Nanobody design against an alphaproteobacterial antibiotic biosynthesis monooxygenase

Target, antibiotic biosynthesis monooxygenase from Alphaproteobacteria: MTHTFFNIITLPEGDDTEALKAWAAVGDWMEQQPGFLGSTLYRNRRQPNTLINKGRYETEDSFMASVKNPEFQRLSQVLTDLGVERLAGLYDEIKSFGAGGN

Starting nanobody, numbered sequentially along the chain: QVQLVESGGGLVQAGGSLRLSCAASGSTSGINLMGWYRQAPGKQREVVATSTRELIARYADSVKGRFTISRDNDKNTVDLQMNNLKPEDTADYYCRALELVPFGTTVPYWGQGTQVTVSS

Computed backbone of the complex, before any changes:
Amino acid sequence: MTHTFFNIITLPEGDDTEALKAWAAVGDWMEQQPGFLGSTLYRNRRQPNTLINKGRYETEDSFMASVKNPEFQRLSQVLTDLGVERLAGLYDEIKSFGAGGN
Amino acid sequence: QVQLVESGGGLVQAGGSLRLSCAASGSTSGINLMGWYRQAPGKQREVVATSTRELIARYADSVKGRFTISRDNDKNTVDLQMNNLKPEDTADYYCRALELVPFGTTVPYWGQGTQVTVSS
């Protein structure tokens, strides 16, 4: 079973250099955590302050260990102090649609 | 679970001063960032000033040197002292709090706003 997480991110208006640097620190820390399987950060083309981070963990327990870790809380507070809004969580697949191949 | 109530808006002449106040009530222990935003007619809402729980302030360039944010963590209040007001400061001013909840999610809270009108 794949354990996919999404973080829907809204950056503050204006210069987002500090916010993106703070986000990179979260990513660097998360790369070192047991069970982390990688993540990719995407920017909305029409709403450039809206980002989505998609990632995977081996197990729900490994995800929970990461997000309950005091260092994750500290890094999250840095983001929050910069005004970065986030909606994070694990997602279940409801439906998938294949590419047409006939 | 968090309510924000603003006060202190009004009409003031250019060059004058005004002090806005915001009180947070309810379940306030998770609030990290507090601040003031404004929205002038026909414009998007913009940040004016923010204060962290550690009292680190940030300001929009347009208000630096004229506005001062102050936060009292014991009273859960955030105030905005506005000096040397200009007609372009005319807007609805909104108090905002950003709460960090478990697993890295945030919850924004907004006050209902207070009108500031700066006449020339």

All structures and binding outcomes here are predicted by computation, not measured.

Carrying Arg58Glu/Leu98Trp/Leu100Ile, the binder is predicted to be greatly impaired relative to the parent sequence, here the starting design. In the parent, CDR2's Arg58 forms a salt bridge with target Glu18, while CDR3's Leu98 rests on target Thr80, Gly83 and Glu85, and Leu100 on target Ser76 and Gln77. The variant cannot be placed reliably. Charge reversal opposite Glu18 and crowding by tryptophan are both plausible causes.

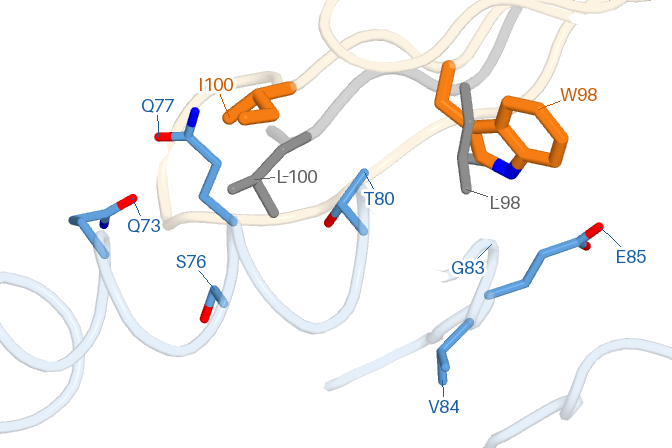
Leu98Trp and Leu100Ile overlaid on the parent pose near target Ser76, Gln77, Thr80 and Glu85, with old side chains gray, new ones orange and target residues blue. The close-ups each come from a single predicted structure, whose polar contacts are dashed; some don't hold up in repeat predictions, and the text doesn't count them.

Once Glu54Tyr is made, the binder is expected to grip the target more tightly, and this variant becomes the parent sequence. Glu54 in CDR2 lies near the similarly charged target Asp81, whereas the neutral tyrosine only grazes target Gln77. Relief of repulsion may explain the gain in this background.

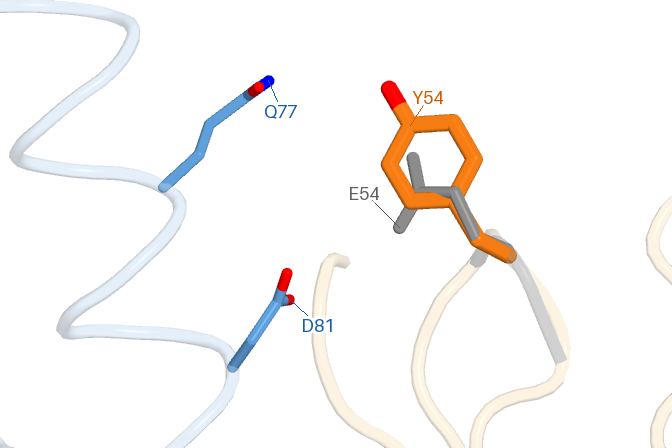
Glu54Tyr with target Gln77 and Asp81.

On this prediction, Leu33Tyr/Thr52Met/Arg58Gly would make binding much weaker. Leu33 in CDR1 and Thr52 in CDR2 both lean on Asp81, in a target helix. Larger side chains may not fit there, and glycine cannot keep the salt bridge to target Glu18. With no dependable model of the complex, these effects cannot be separated.

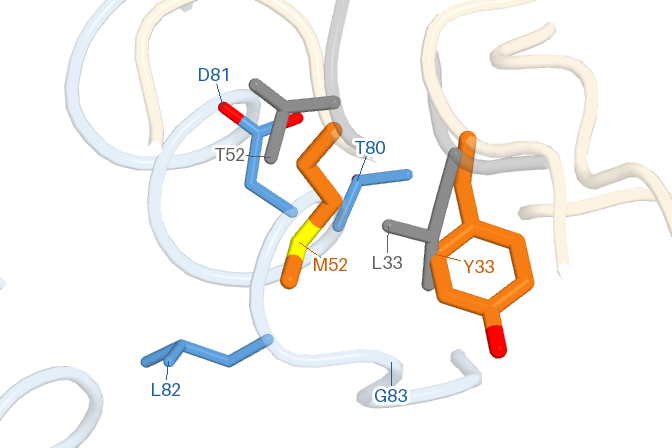
Leu33Tyr and Thr52Met overlaid on the parent pose near target Thr80, Asp81 and Gly83.

With Leu98Lys/Gly104Leu, modelled binding is severely impaired and the binder's position becomes uncertain. Lysine puts a charge where Leu98 covers target Thr80 and Gly83. Gly104 in CDR3 hydrogen-bonds through its backbone to target Arg86, and may need to stay small to approach that strand.

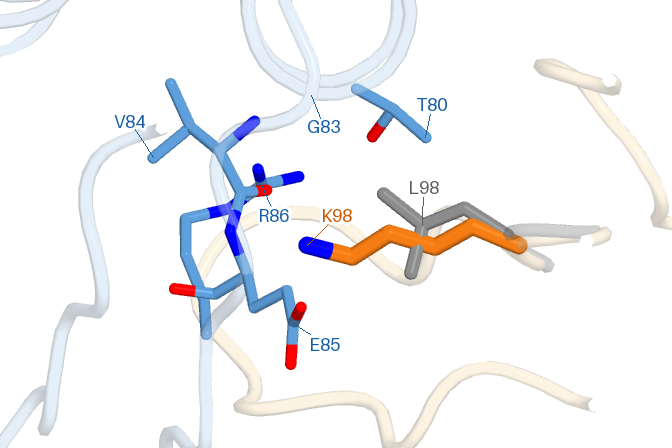
Leu98Lys overlaid on the parent pose near target Thr80, Gly83 and Glu85.

After Thr52Asn/Leu98Ile, the predicted grip is far looser than the parent's. Asn52 keeps the contact with target Asp81 and adds a hydrogen bond, and binder Asn32 gains one to target Gln77. However, Ile98 only skims target Thr80 and Gly83, binder Leu100 leaves target Ser76 and Gln77, and binder Phe103 leaves target Lys68. The new bonds apparently cannot compensate for a poorly seated CDR3.

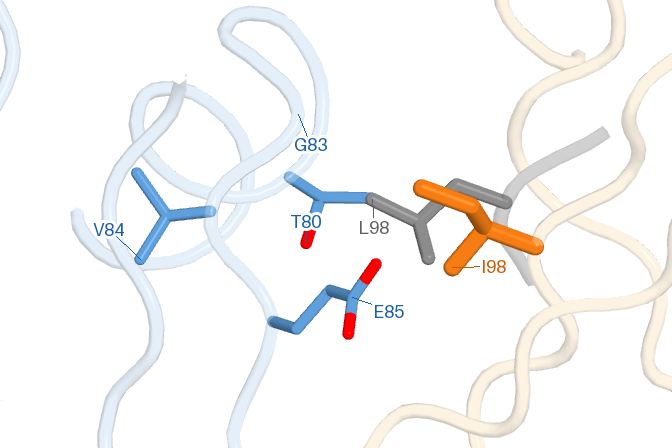
Leu98Ile with target Thr80, Gly83 and Glu85.

The next step, Pro108Val, is computed to weaken binding sharply, leaving no credible bound arrangement. Pro108 in CDR3 has only a glancing contact with target Glu85, which does not explain so large a loss. An effect on the loop's shape is possible.

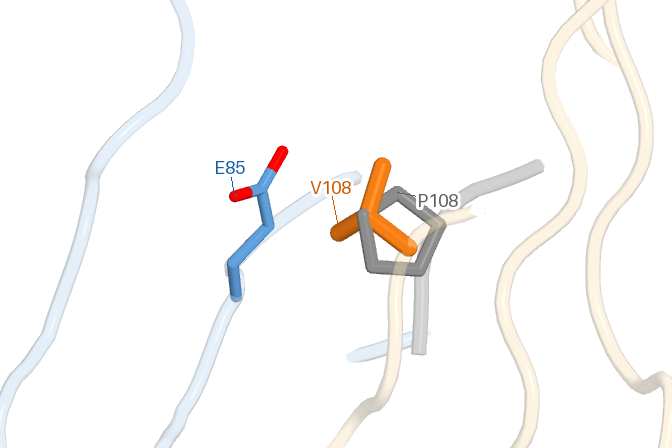
Pro108Val with target Glu85.

Carrying Phe103Asp, the binder is predicted to be impaired relative to the parent. The Phe103 ring in CDR3 lies against Met64, Val67 and Lys68 on a target helix, while aspartate merely brushes target Val67, Phe72 and Ala88. This largely hydrophobic patch probably suits a broad nonpolar ring better than a short, charged group that is costly to strip of water.

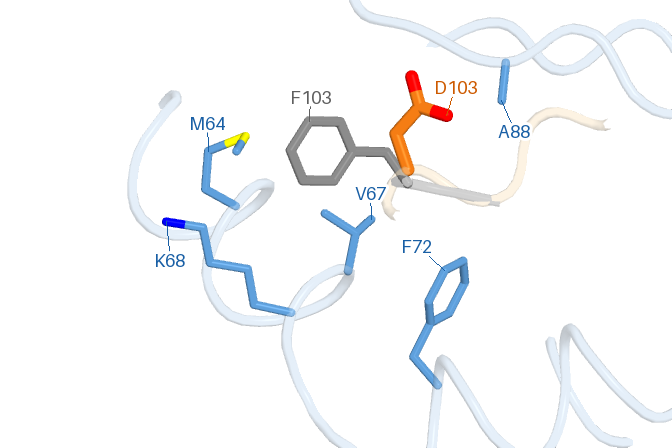
Phe103Asp with target Met64, Val67, Lys68, Phe72 and Ala88.

Once Thr105Val/Thr106Lys is made, the binder is expected to hold on far more loosely, and no clear pose emerges. Both CDR3 threonines line the target strand. Thr105 contacts target Leu87 and hydrogen-bonds to the backbone of Ala88. Thr106 contacts target Glu85 and bonds to the backbone of Arg86 through both its main chain and its side chain. Losing either hydroxyl could loosen this pairing.

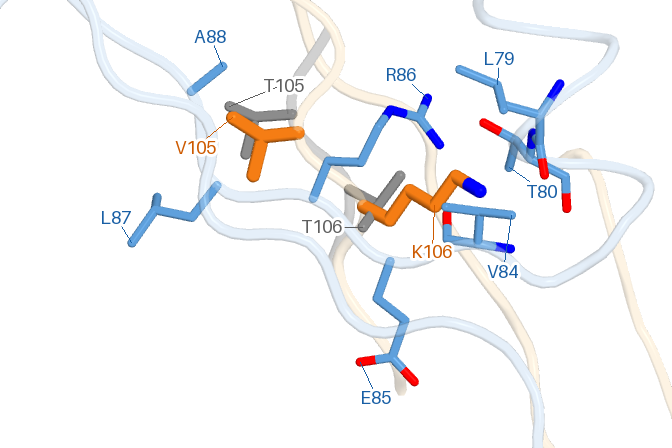
Thr105Val and Thr106Lys overlaid on the parent pose near target Glu85, Arg86, Leu87 and Ala88.

By prediction, Arg58His/Gly104Ile/Pro108Arg would make binding much weaker, again without a reliable pose. Histidine is shorter than Arg58 and mostly neutral, so it is a poor partner for target Glu18. Isoleucine adds bulk where Gly104 meets target Arg86, and arginine replaces the proline near target Glu85. Any of these could be responsible.

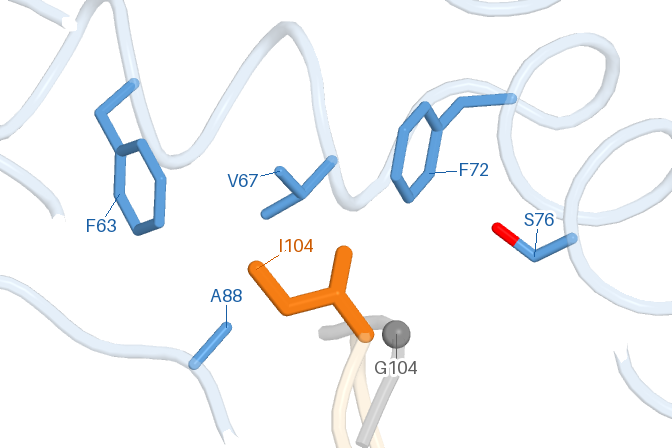
Gly104Ile with target Phe63, Val67, Phe72 and Ala88.

With Leu33Asn/Pro108Thr, computed binding is greatly impaired. Asn33 stays against target Asp81 and adds a hydrogen bond to its backbone, and Thr108 grazes target Glu85 as proline does. Elsewhere, binder Arg58 loses its salt bridge to target Glu18. That may contribute, as may threonine's branched, valine-like shape at 108.

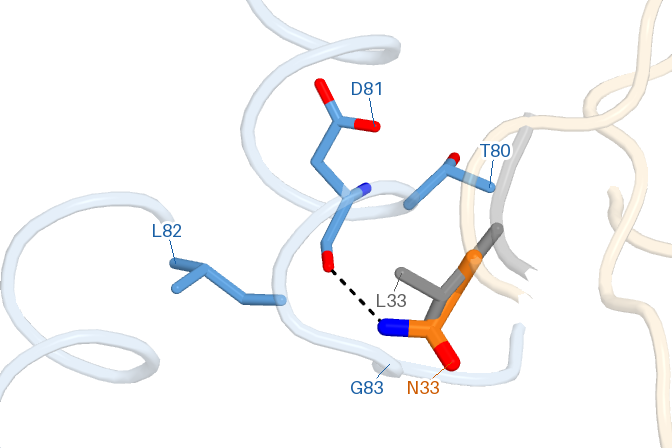
Leu33Asn with target Thr80, Asp81 and Gly83.

Following Asn32Leu/Thr52Trp/Thr106Asp, the modelled grip is far looser and the complex is poorly defined. In the parent, Asn32 of CDR1 rests on target Thr80, and Thr52 on target Asp81. Leucine removes a polar group, tryptophan may be too bulky, and Asp106 would bring a negative charge beside target Glu85. None is tested alone.

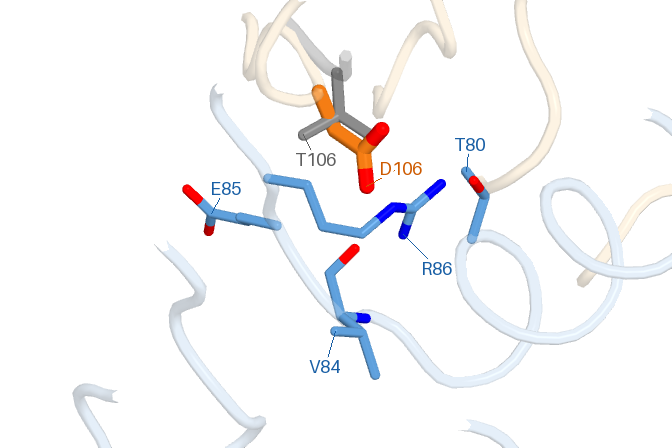
Thr106Asp overlaid on the parent pose near target Glu85 and Arg86.

On this prediction, Thr105Asn/Pro108Ser would make binding stronger, and both mutations enter the parent sequence. Asn105 retains the contact with target Leu87 and the hydrogen bond to the Ala88 backbone, and now also nestles against Ala88. Ser108 still just reaches target Glu85, while binder Leu98 loses its contact with that residue. A closer fit to the strand may help, though neither mutation can be credited alone. Position 108 evidently need not be proline.

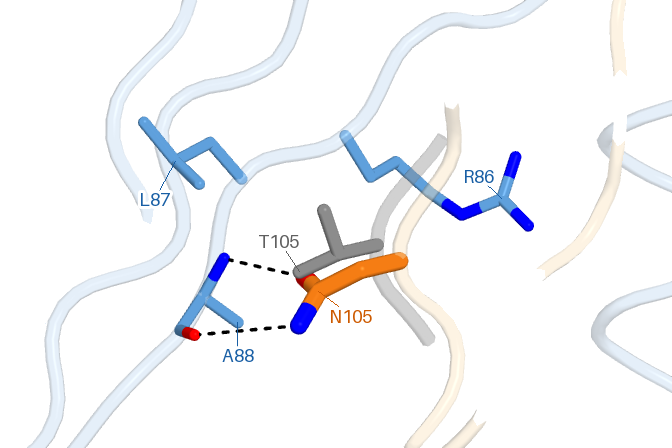
Thr105Asn with target Arg86, Leu87 and Ala88.

Carrying Leu98His, the binder is predicted to be heavily impaired against the new parent. Histidine contacts and hydrogen-bonds to target Glu85, and binder Asn32 gains a bond to target Gln77. Yet leucine's cover over target Thr80 and Gly83 is gone, and binder Leu100 also leaves Thr80. As in the Leu98Ile variant, a snug fit here seems to matter more than added hydrogen bonds.

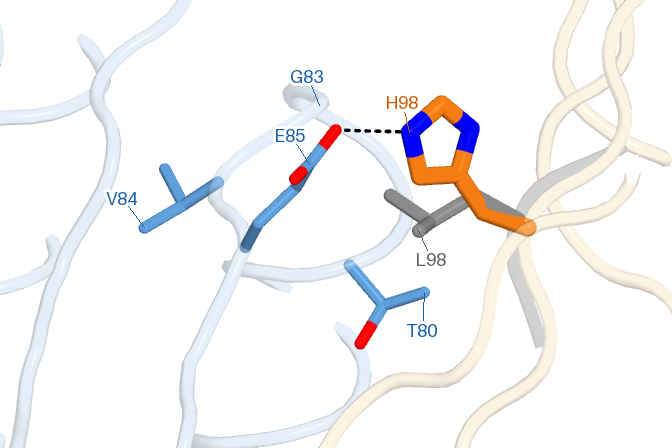
Leu98His with target Thr80, Gly83 and Glu85.

Once Tyr54Trp/Thr106Leu is made, the expected grip is far looser, and the binder has no well-defined placement. Tyr54 has no lasting target contact in this parent, whereas Thr106 bonds to the backbone of target Arg86. The missing hydroxyl at 106 is the likelier cause, although tryptophan cannot be ruled out.

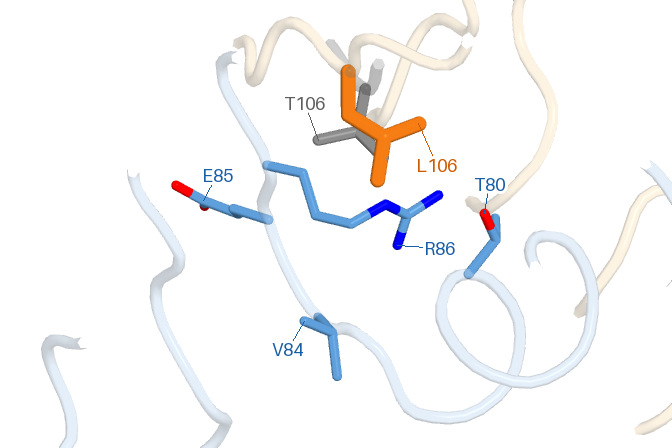
Thr106Leu with target Glu85 and Arg86.

According to the model, Gly30Ser would leave binding about the same, so the parent stands. Neither residue at this CDR1 position touches the target consistently. Binder Asn32 gains hydrogen bonds to target Gln77 and Asp81, and the backbone of binder Val47 bonds to target Glu13, while binder Leu33 slips off Asp81. These shifts appear to cancel out.

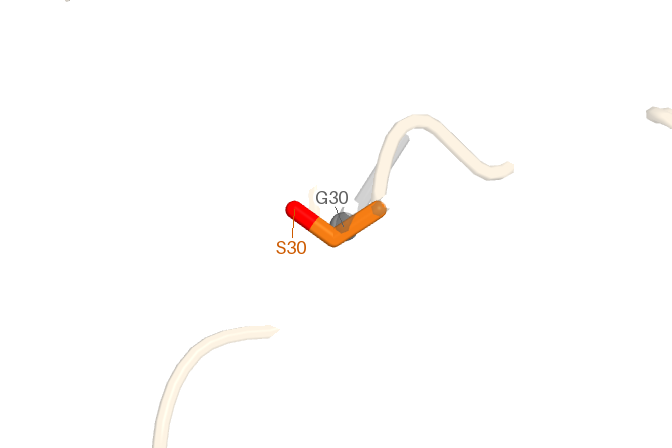
Gly30Ser, with no target residue close enough to draw.

With Gly30Ser/Met34Leu/Tyr54Glu, predicted binding is improved, and this variant becomes the parent. Positions 30 and 34 in CDR1 make no steady target contact before or after, and Glu54 returns to its like-charged neighbor, target Asp81. The contacts do not explain the gain. Because Gly30Ser alone changes little and tyrosine was earlier preferred at 54, Leu34 may help by supporting the binder's loops, but it is never tested alone.

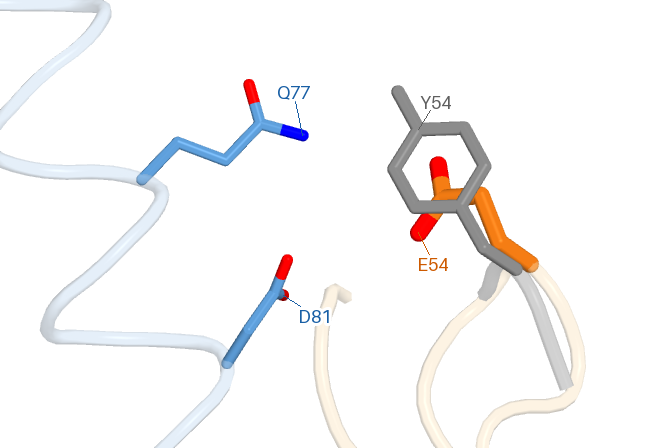
Tyr54Glu with target Gln77 and Asp81.

After Leu33His, the binder is expected to grip more loosely than the parent. Histidine trades leucine's close fit against target Asp81 for a hydrogen bond to its backbone and a contact with target Gly83. Binder Leu98 gains target Val84, but binder Asn105 loses target Leu87. As in the Asn33 variant, a new backbone bond coincides with a loss elsewhere, suggesting that the binder shifts unfavorably.

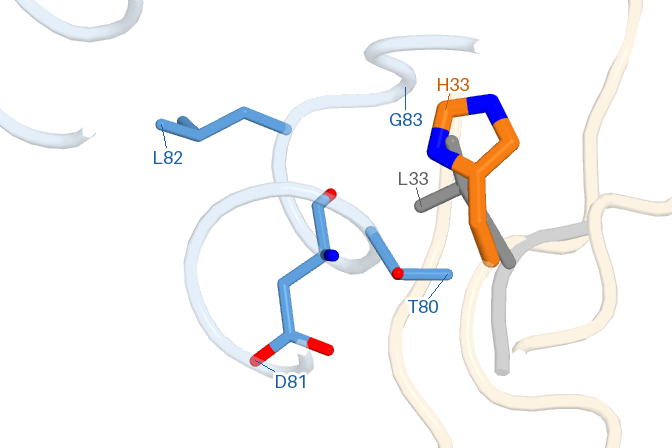
Leu33His with target Asp81 and Gly83.

The best design overall carries Gly30Ser/Met34Leu/Thr105Asn/Pro108Ser, with position 54 back at glutamate. Its interface is confidently modelled, and it is predicted to bind far better than the starting design.

Final nanobody: QVQLVESGGGLVQAGGSLRLSCAASGSTSSINLLGWYRQAPGKQREVVATSTRELIARYADSVKGRFTISRDNDKNTVDLQMNNLKPEDTADYYCRALELVPFGNTVSYWGQGTQVTVSS

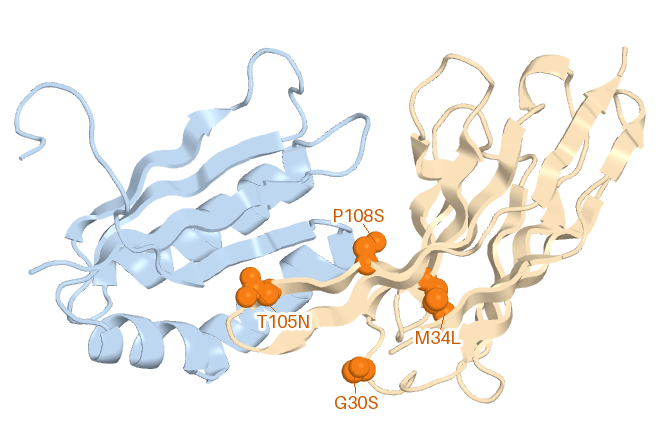
The final complex, with the target pale blue, the binder pale orange and side chains that differ from the start as orange spheres.

The predictions favor a binder whose CDR3 runs along the target strand from Glu85 to Ala88. That means glycine at 104, a hydrogen-bonding side chain at 105 (asparagine in the best design) and threonine at 106, with binder Arg96, never varied, pairing with target Glu85. Nonpolar side chains cover the neighboring surface: Leu98 over target Thr80 and Gly83, Leu100 over target Ser76, Gln77 and Thr80, and Phe103 over target Met64, Val67 and Lys68. The favored designs also keep Asn32, Leu33 and Thr52 against target Thr80 and Asp81, and Arg58 opposite target Glu18. Position 54 accepts tyrosine or glutamate, depending on the background.

The predictions disfavor aspartate at 103, histidine at 33 or 98, and valine at 108, each tested alone. Bulk at 104, replacement of Thr106 and loss of Arg58 also look risky, though they appear only in combinations. Above all, the models argue against trading a close nonpolar fit for an extra hydrogen bond.